Shaping a minibinder for an AadA C-terminal domain-containing protein

Our target is an adenylyltransferase AadA C-terminal domain-containing protein from Chloroflexota, possibly just one domain of it, with this sequence: MRTNGPTPDLALNAVLHELVTSIQAILSDNFIAAYLQGSFALGDWDIDSDVDFLVAIEREVSDADSSALQAMHARIYDLDSHWAQHLEGSYFPRDTLKRYDPTSKKLLYLDNTSRVLIRSHHCDTQVVRWVVRECGITLAGPPPDKLITSVSADDLRQEVLMAMRDWAQQIFADPDQINNRFYQPFAVLTYCRMLYTLYVGRVASKPAAAEWAKGALDSRWAGLIQRARKERPNPSLKIRRPADMEDLKSTLAFIRYALDIGGRYGKTQI

We start from a 78-residue minibinder: MTRKEYEKKVEQNSYLLVFLEIVEQKYPEDYDKAEEILIDTGLDVDATIEEFRKAGLPHLAQKFRNIYRLYKLFRQWK

In silico complex, binder last:
């Protein structure tokens, strides 16, 4: 039994406590809430996972508070904890968080392994809003459904279809990018997740989407999907090893298959 | 940045590992210069791309940019 914390990992809970209390102290009445999202919210985290956070604020951060947050993030990065270098997240004004708006201003954002806040829309997506609203772990503040409007299946579908095409374009332009034992199975599992979202209208973890895909898709893909689920420790060793040649070929064919069935979904709802 | 800091960052960031593996396999004569530029820019993505271009290595600039874009796409859906 863990001591009352947002995760089972005591070292992570200590980093999250330092993060949230420091943010609250800096932002004062501008602070609304903090949440975990990503793999921790979906329940498929491990020691190599990013720690994906989201902070809700009432209004845009002042220059003074931005500088204080920058100093805080640099300080937290230097803590003697594995998790401290793997924080990733954005600061969302209330109105921006409430519903997706492509015209909104870029958000203050901390990237994984970075000490430096930048401006980015990286986390500013329908999928992130859905995951926080439906699965998010509240670190502080109100439940996320008080801040985020329900994300419809059609909103998720539009974002997923764009993502499926963008990923395919990037991968087909240069397949060397996924020719390793880390990225080749990752591509397979991510397309399972995107197809799950398209057809089910929800966001699933990699294991859940893979199990769904084995049952729902053409059975020829079951072996590829099952092999992709097998994970090995030490990602750097995986990247240094080329993908199995037949699995790489099958992955590219699987992506073409996914684009084909995904492209037909919205046109003939039968 | 120091060599030690650089090596830690490379092990923590899959896109750097992918990039360096591709350089070693396909552009081995450029490998030492590629590491020099990565260290000198402190792994700033835009600065790294620009320094590759200034060094007459546009093929590395293009590879680095594309590998980083795919990495960010992979992480879009946490």
């Amino acid at each position: 039994m863990r001591t009352n914390g947002p995760t089972p990992d005591l070292a992570l809970n200590a980093v999250l406590h330092e993060l949230v209390t420091s943010i609250q102290a800096i932002l004062s009445d501008n602070f609304i809430a903090a949440y975990l999202q990503g793999s921790f919210a979906l329940g498929d985290w491990d020691i190599d996972s990013d720690v994906d956070f989201l902070v809700a604020i009432e209004r845009e951060v002042s220059d003074a508070d931005s500088s204080a947050l920058q100093a805080m993030h640099a300080r937290i990065y230097d803590l003697d904890s594995h998790w401290a270098q793997h924080l990733e997240g954005s600061y969302f004004p209330r109105d921006t968080l409430k519903r997706y708006d492509p015209t909104s201003k870029k958000l203050l954002y901390l990237d994984n392994t970075s000490r430096v806040l930048i401006r980015s829309h990286h986390c500013d997506t329908q999928v992130v809003r859905w995951v926080v609203r439906e699965c998010g772990i509240t670190l502080a503040g109100p439940p996320p459904d008080k801040l985020i409007t329900s994300v419809s299946a059609d909103d998720l579908r539009q974002e997923v279809l764009m993502a499926m095409r963008d990923w395919a374009q990037q991968i087909f332009a240069d397949p060397d990018q996924i020719n390793n034992r880390f990225y080749q199975p990752f591509a397979v599992l991510t397309y399972c997740r995107m197809l799950y979202t398209l057809y089910v209208g929800r966001v699933a973890s990699k294991p859940a989407a893979a199990e769904w895909a084995k049952g729902a898709l053409d059975s020829r893909w079951a072996g590829l999907i099952q092999r992709a689920r097998k994970e090995r420790p030490n990602p750097s060793l995986k990247i240094r090893r080329p993908a199995d040649m037949e699995d790489l070929k099958s992955t590219l064919a699987f992506i073409r298959y996914a684009l084909d069935i995904g492209g037909r979904y919205g046109k003939t709802q039968i | 940045m120091t060599r030690k800091e650089y090596e830690k960052k490379v092990e923590q960031n899959s896109y750097l590992l992918v990039f360096l593996e591709i350089v070693e396999q396909k552009y081995p004569e450029d490998y030492d210069k590629a590491e020099e530029i990565l260290i000198d820019t402190g792994l700033d993505v835009d600065a790294t791309i620009e320094e590759f271009r200034k060094a007459g290595l546009p093929h590395l600039a293009q590879k680095f940019r594309n590998i980083y874009r795919l990495y960010k796409l992979f992480r879009q859906w946490k």

The site is mostly helical. The target offers an aromatic and aliphatic surface around W167, I171, F182, Y183 and F186, along with a stretch running from P235 to P242. It also has acidic groups in two places, D174 and D176 in one and D50, E88 and D111 in the other. The binder meets this site mainly with its second and fifth helices.

Every structure and binding effect here is computed, and nothing has been measured. Each design adds mutations to the incumbent, the best design so far, and is compared with it.

We begin with L70F, in the binder's fifth helix, and predicted affinity increases. The leucine lies against the target's Q170, I171 and Q177. Phenylalanine keeps those neighbours and extends to W167, I178 and Y183, so the larger ring probably fills hydrophobic space that leucine leaves open. Nearby, binder V18 settles against target Q177 and binder F74 against target F182, although binder K72 loses its hydrogen bond to target Y109. This design becomes the incumbent.

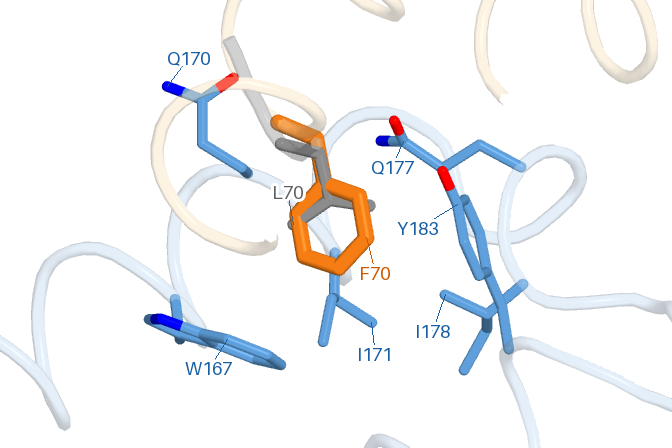
L70F beside target W167, Q170, I171, Q177, I178 and Y183, with the old side chain in gray, the new one in orange and target residues in blue. Each close-up shows one of several predicted models, with close polar atoms joined by dashes; the text follows the consensus of the predictions, so the two can differ.

The next design combines S14F and E21F in the second helix with R75K in the fifth, and it is predicted to bind more tightly. At position 14, a hydrogen bond to the target's Y183 gives way to a ring resting on F182, P235 and I239. At 21, a salt bridge to target R240 is traded for packing along R240, R241 and P242. At 75, arginine pairs with target D50, E88 and D111, whereas lysine keeps only D111 and leans on H122. Extra buried surface may outweigh the lost polar bonds, but we cannot credit any one mutation. All three go forward in the new incumbent.

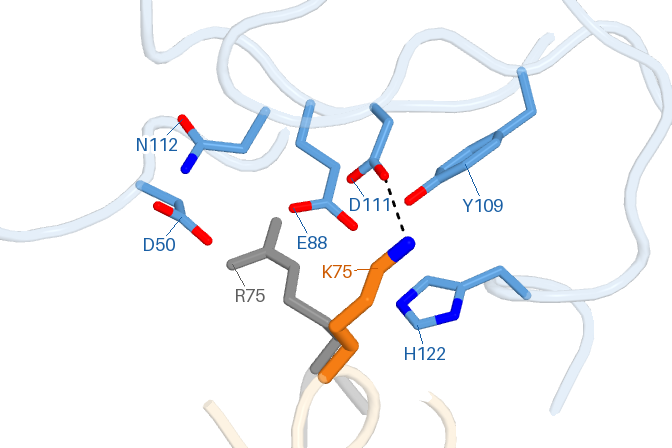
R75K with target D50, E88, Y109, D111, N112 and H122.

Now take L17Q, F70A and K75Y together. The modelled interaction gets weaker. Glutamine at 17, in the second helix, stays against the target's S236 and I239 and adds a hydrogen bond to S236. Alanine at 70, however, hardly reaches the surface that phenylalanine covers, and tyrosine at 75 rests on target D50 with no charge to offer D111. Either loss could matter, and we keep the incumbent.

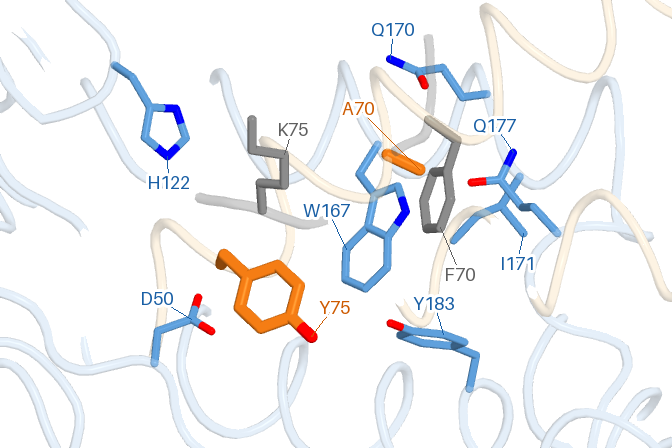
F70A and K75Y among target D50, H122, W167, Q170, I171, Q177 and Y183.

K75H on its own scores below the incumbent. The salt bridge from position 75 to the target's D111 disappears, and histidine only grazes D50 and H122. A shorter, mostly neutral side chain seems a poor substitute for lysine in this acidic corner.

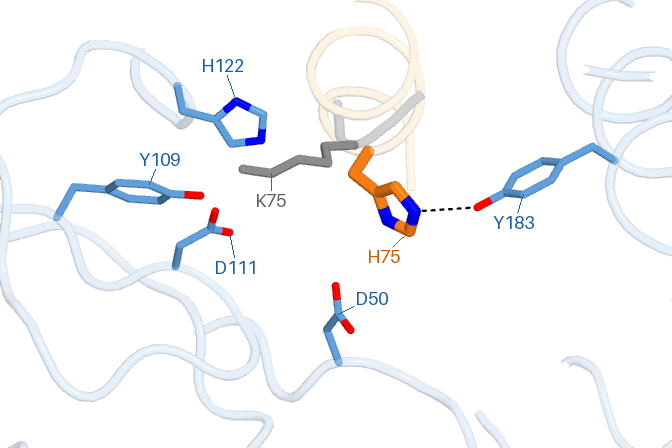
K75H with target D50, Y109, D111, H122 and Y183.

L73N, also in the fifth helix, is expected to hurt. Leucine sits against the target's D166, W167 and Q170, while asparagine leaves all of them and just brushes H122. The likely cost is the loss of a nonpolar cover for the tryptophan.

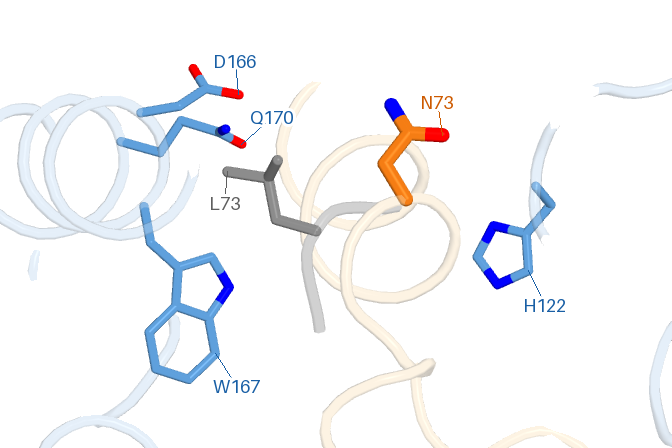
L73N near target H122, D166, W167 and Q170.

With F14L, F21Y and F70M, predicted affinity decreases sharply. Leucine at 14 holds the target's F182 and P235 but exchanges I239 for Y183. Tyrosine at 21 retains only R240. Methionine at 70 falls back to Q170, I171 and Q177, the same footprint as the original leucine. These substitutions look conservative, yet each gives up some of phenylalanine's packing, and we cannot say which costs most.

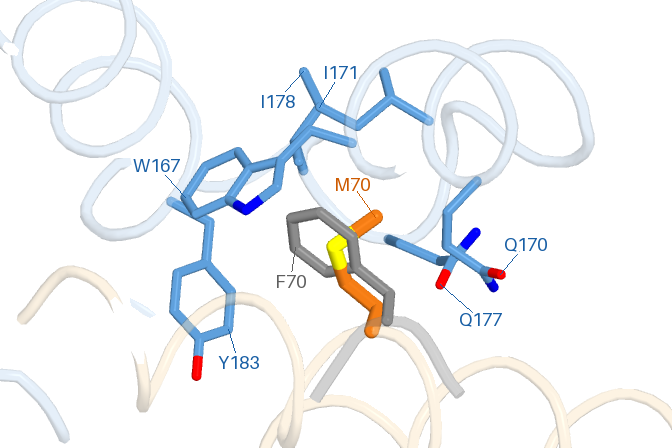
F70M with target W167, Q170, I171, Q177, I178 and Y183.

Consider K63Q, in the fifth helix. This design is predicted to bind much more weakly. In the incumbent, lysine lies against the target's D174 and forms salt bridges with both D174 and D176. Glutamine manages a hydrogen bond to D174 alone, which suggests that neutral polarity cannot replace a positive charge beside these carboxylates.

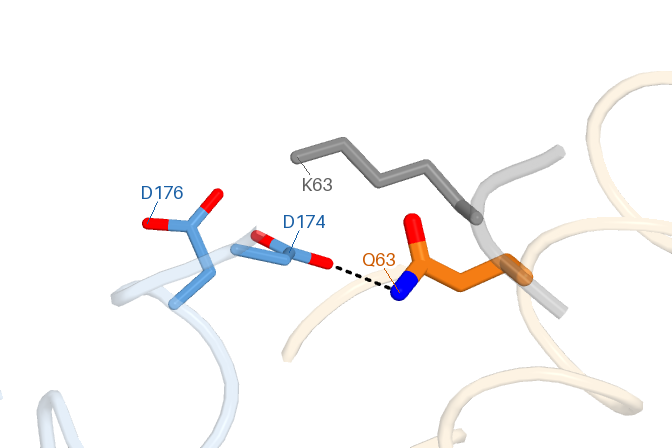
K63Q beside target D174 and D176.

At the same position, K63R scores below the incumbent, though less severely than glutamine. Arginine preserves both salt bridges but loses the packing against target D174, and binder K26 no longer packs against target D176. Charge appears to be only part of the requirement, with lysine's slimmer shape perhaps fitting better.

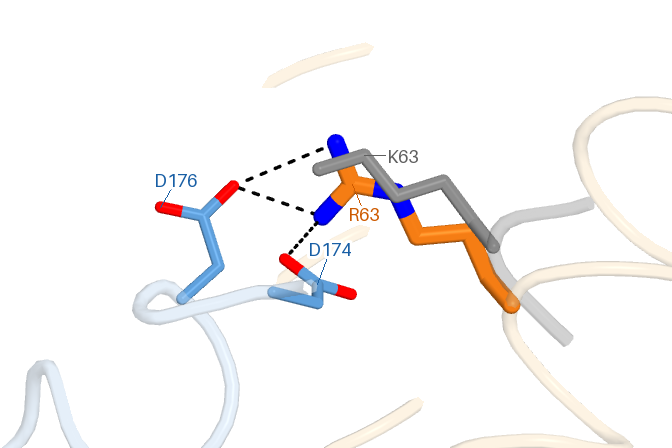
K63R beside target D174 and D176.

Next come Q25I, K63T and K75E, and the modelled interaction gets far weaker. Position 25, in the second helix, has no lasting contact with the target before or after. Threonine at 63 abandons the aspartate pair. Glutamate at 75 hydrogen bonds to target H122 but brings a negative charge close to D50, E88 and D111. Lost attraction and added repulsion plausibly act together, though this design does not separate them.

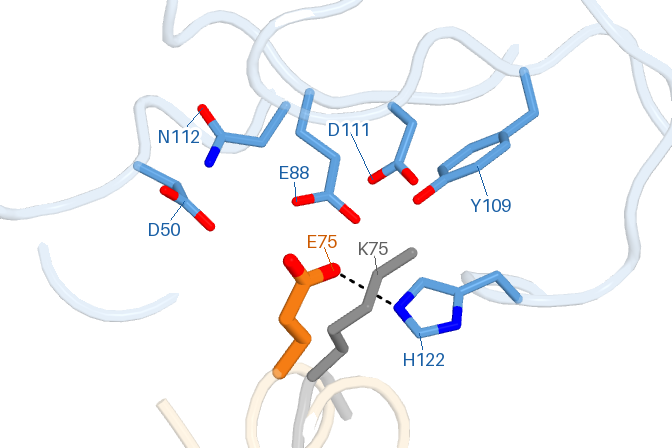
K75E with target D50, E88, Y109, D111, N112 and H122.

For N66Y, in the fifth helix, predicted affinity decreases. Asparagine only skims the target's Q170, D174 and Q177, whereas the tyrosine residue packs against D174 and makes a backbone hydrogen bond with Q170. Those local gains do not explain the result. Elsewhere, binder V18 loses target Q177 and binder F74 loses target F182, but similar shifts accompany several unrelated mutations, so I would not lean on them heavily.

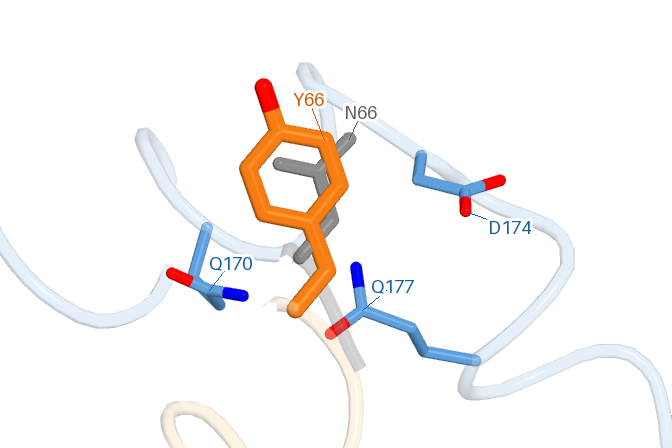
N66Y with target Q170, D174 and Q177.

L73Y is expected to hurt a great deal. Tyrosine keeps leucine's contacts with the target's D166, W167 and Q170, and a backbone hydrogen bond to W167 appears, so its own contacts give little warning. Binder Q76 does lose target H122, and F74 again loses F182. Perhaps the bulkier ring disturbs how the helix sits.

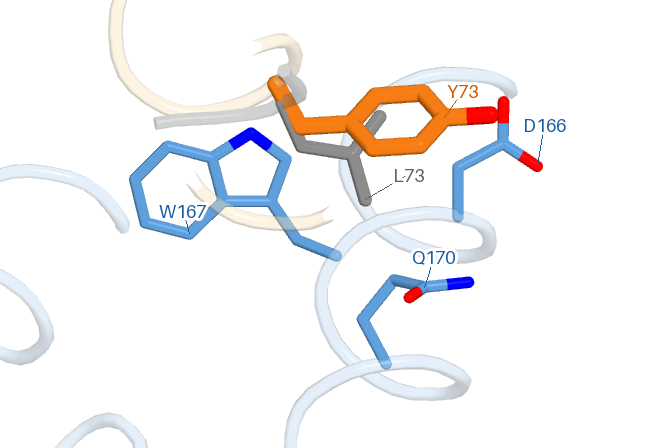
L73Y against target D166, W167 and Q170.

The combination F14S, F70L and K75R is predicted to bind more weakly than the incumbent. It restores the starting residues at those positions, leaving F21 as the only change. Serine regains its hydrogen bond to the target's Y183 and arginine its salt bridges to D50 and E88, but the packing supplied by the rings at 14 and 70 shrinks. Binder F21 also slips off target R241 and P242. Those recovered polar bonds apparently do not make up the difference.

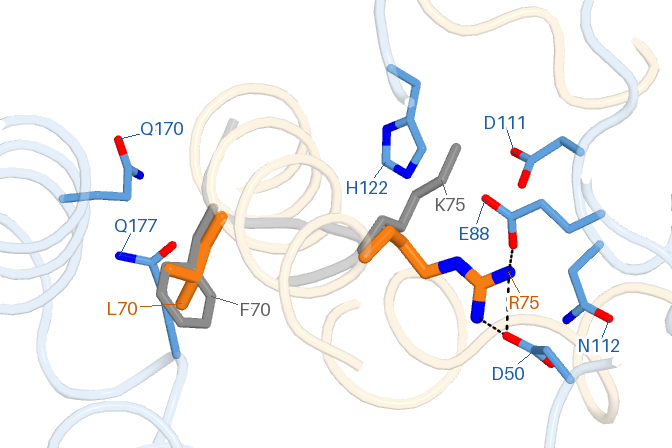
F70L and K75R with target D50, E88, D111, N112, H122, Q170 and Q177.

With F21D, K63A and F70Y, the design scores far below the incumbent. The calculation cannot place this binder reliably, so there are no new contacts to interpret. Chemically, we remove the ring lying along the target's R240 to P242, delete the charge facing D174 and D176, and add a hydroxyl at a largely hydrophobic spot. Any of these could contribute.

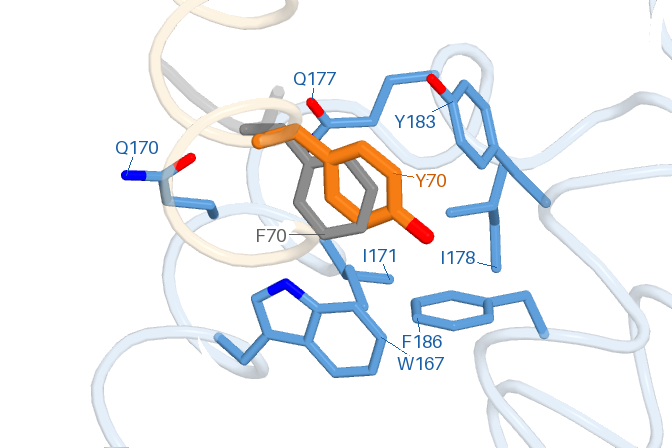
F70Y with target W167, Q170, I171, Q177, I178, Y183 and F186.

K72E, in the fifth helix, leaves predicted affinity essentially unchanged. The incumbent's lysine makes only glancing contact with the target's H122, and glutamate finds no consistent partner. This position is probably peripheral enough to tolerate a charge reversal. The mutation is not carried forward.

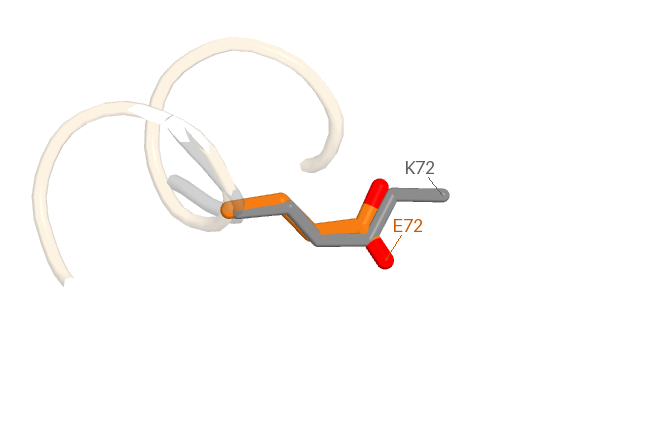
K72E, with no target residue near enough to be drawn.

With L73W, the modelled interaction gets much weaker. Tryptophan keeps contact with the target's W167 but gives up D166 and Q170, while binder Q76 loses target H122 and binder W77 loses target A163. Taken with asparagine and tyrosine, this suggests that position 73 needs a nonpolar side chain of modest size.

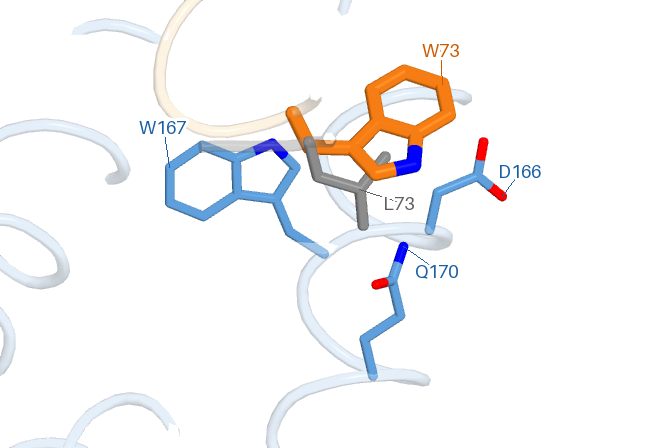
L73W against target D166, W167 and Q170.

The best design overall is therefore the one carrying S14F, E21F, L70F and R75K. It scores above the start, and its interface is predicted with confidence. Here is its sequence: MTRKEYEKKVEQNFYLLVFLFIVEQKYPEDYDKAEEILIDTGLDVDATIEEFRKAGLPHLAQKFRNIYRFYKLFKQWK

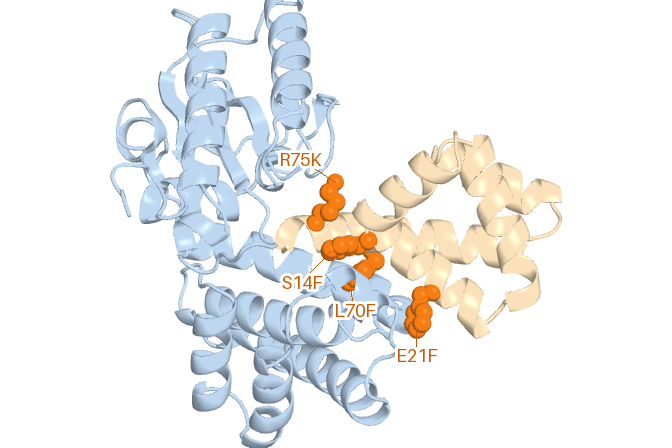
The whole final complex, with the target in pale blue, the binder in pale orange and the side chains that differ from the start as orange spheres.

So what does this target want? The predictions favor phenylalanine at binder position 70, reaching the target's W167, I178 and Y183, and leucine at 73, against D166, W167 and Q170. They also favor a design with phenylalanines at 14 and 21, covering target F182 and the P235 to P242 stretch, although neither is tested alone. Binder V18, F74 and W77 complete the hydrophobic face in the model, but are never varied.

Around that face, the predictions favor positive charge opposite the target's acidic groups: lysine at binder position 63 for D174 and D176, and lysine at 75 for D111, though its advantage over arginine at 75 is never isolated. They argue against neutralizing either position, placing an acid at 75, shrinking 70, putting asparagine or a large aromatic at 73, or introducing tyrosine at 66. Position 72 appears to leave room for choice.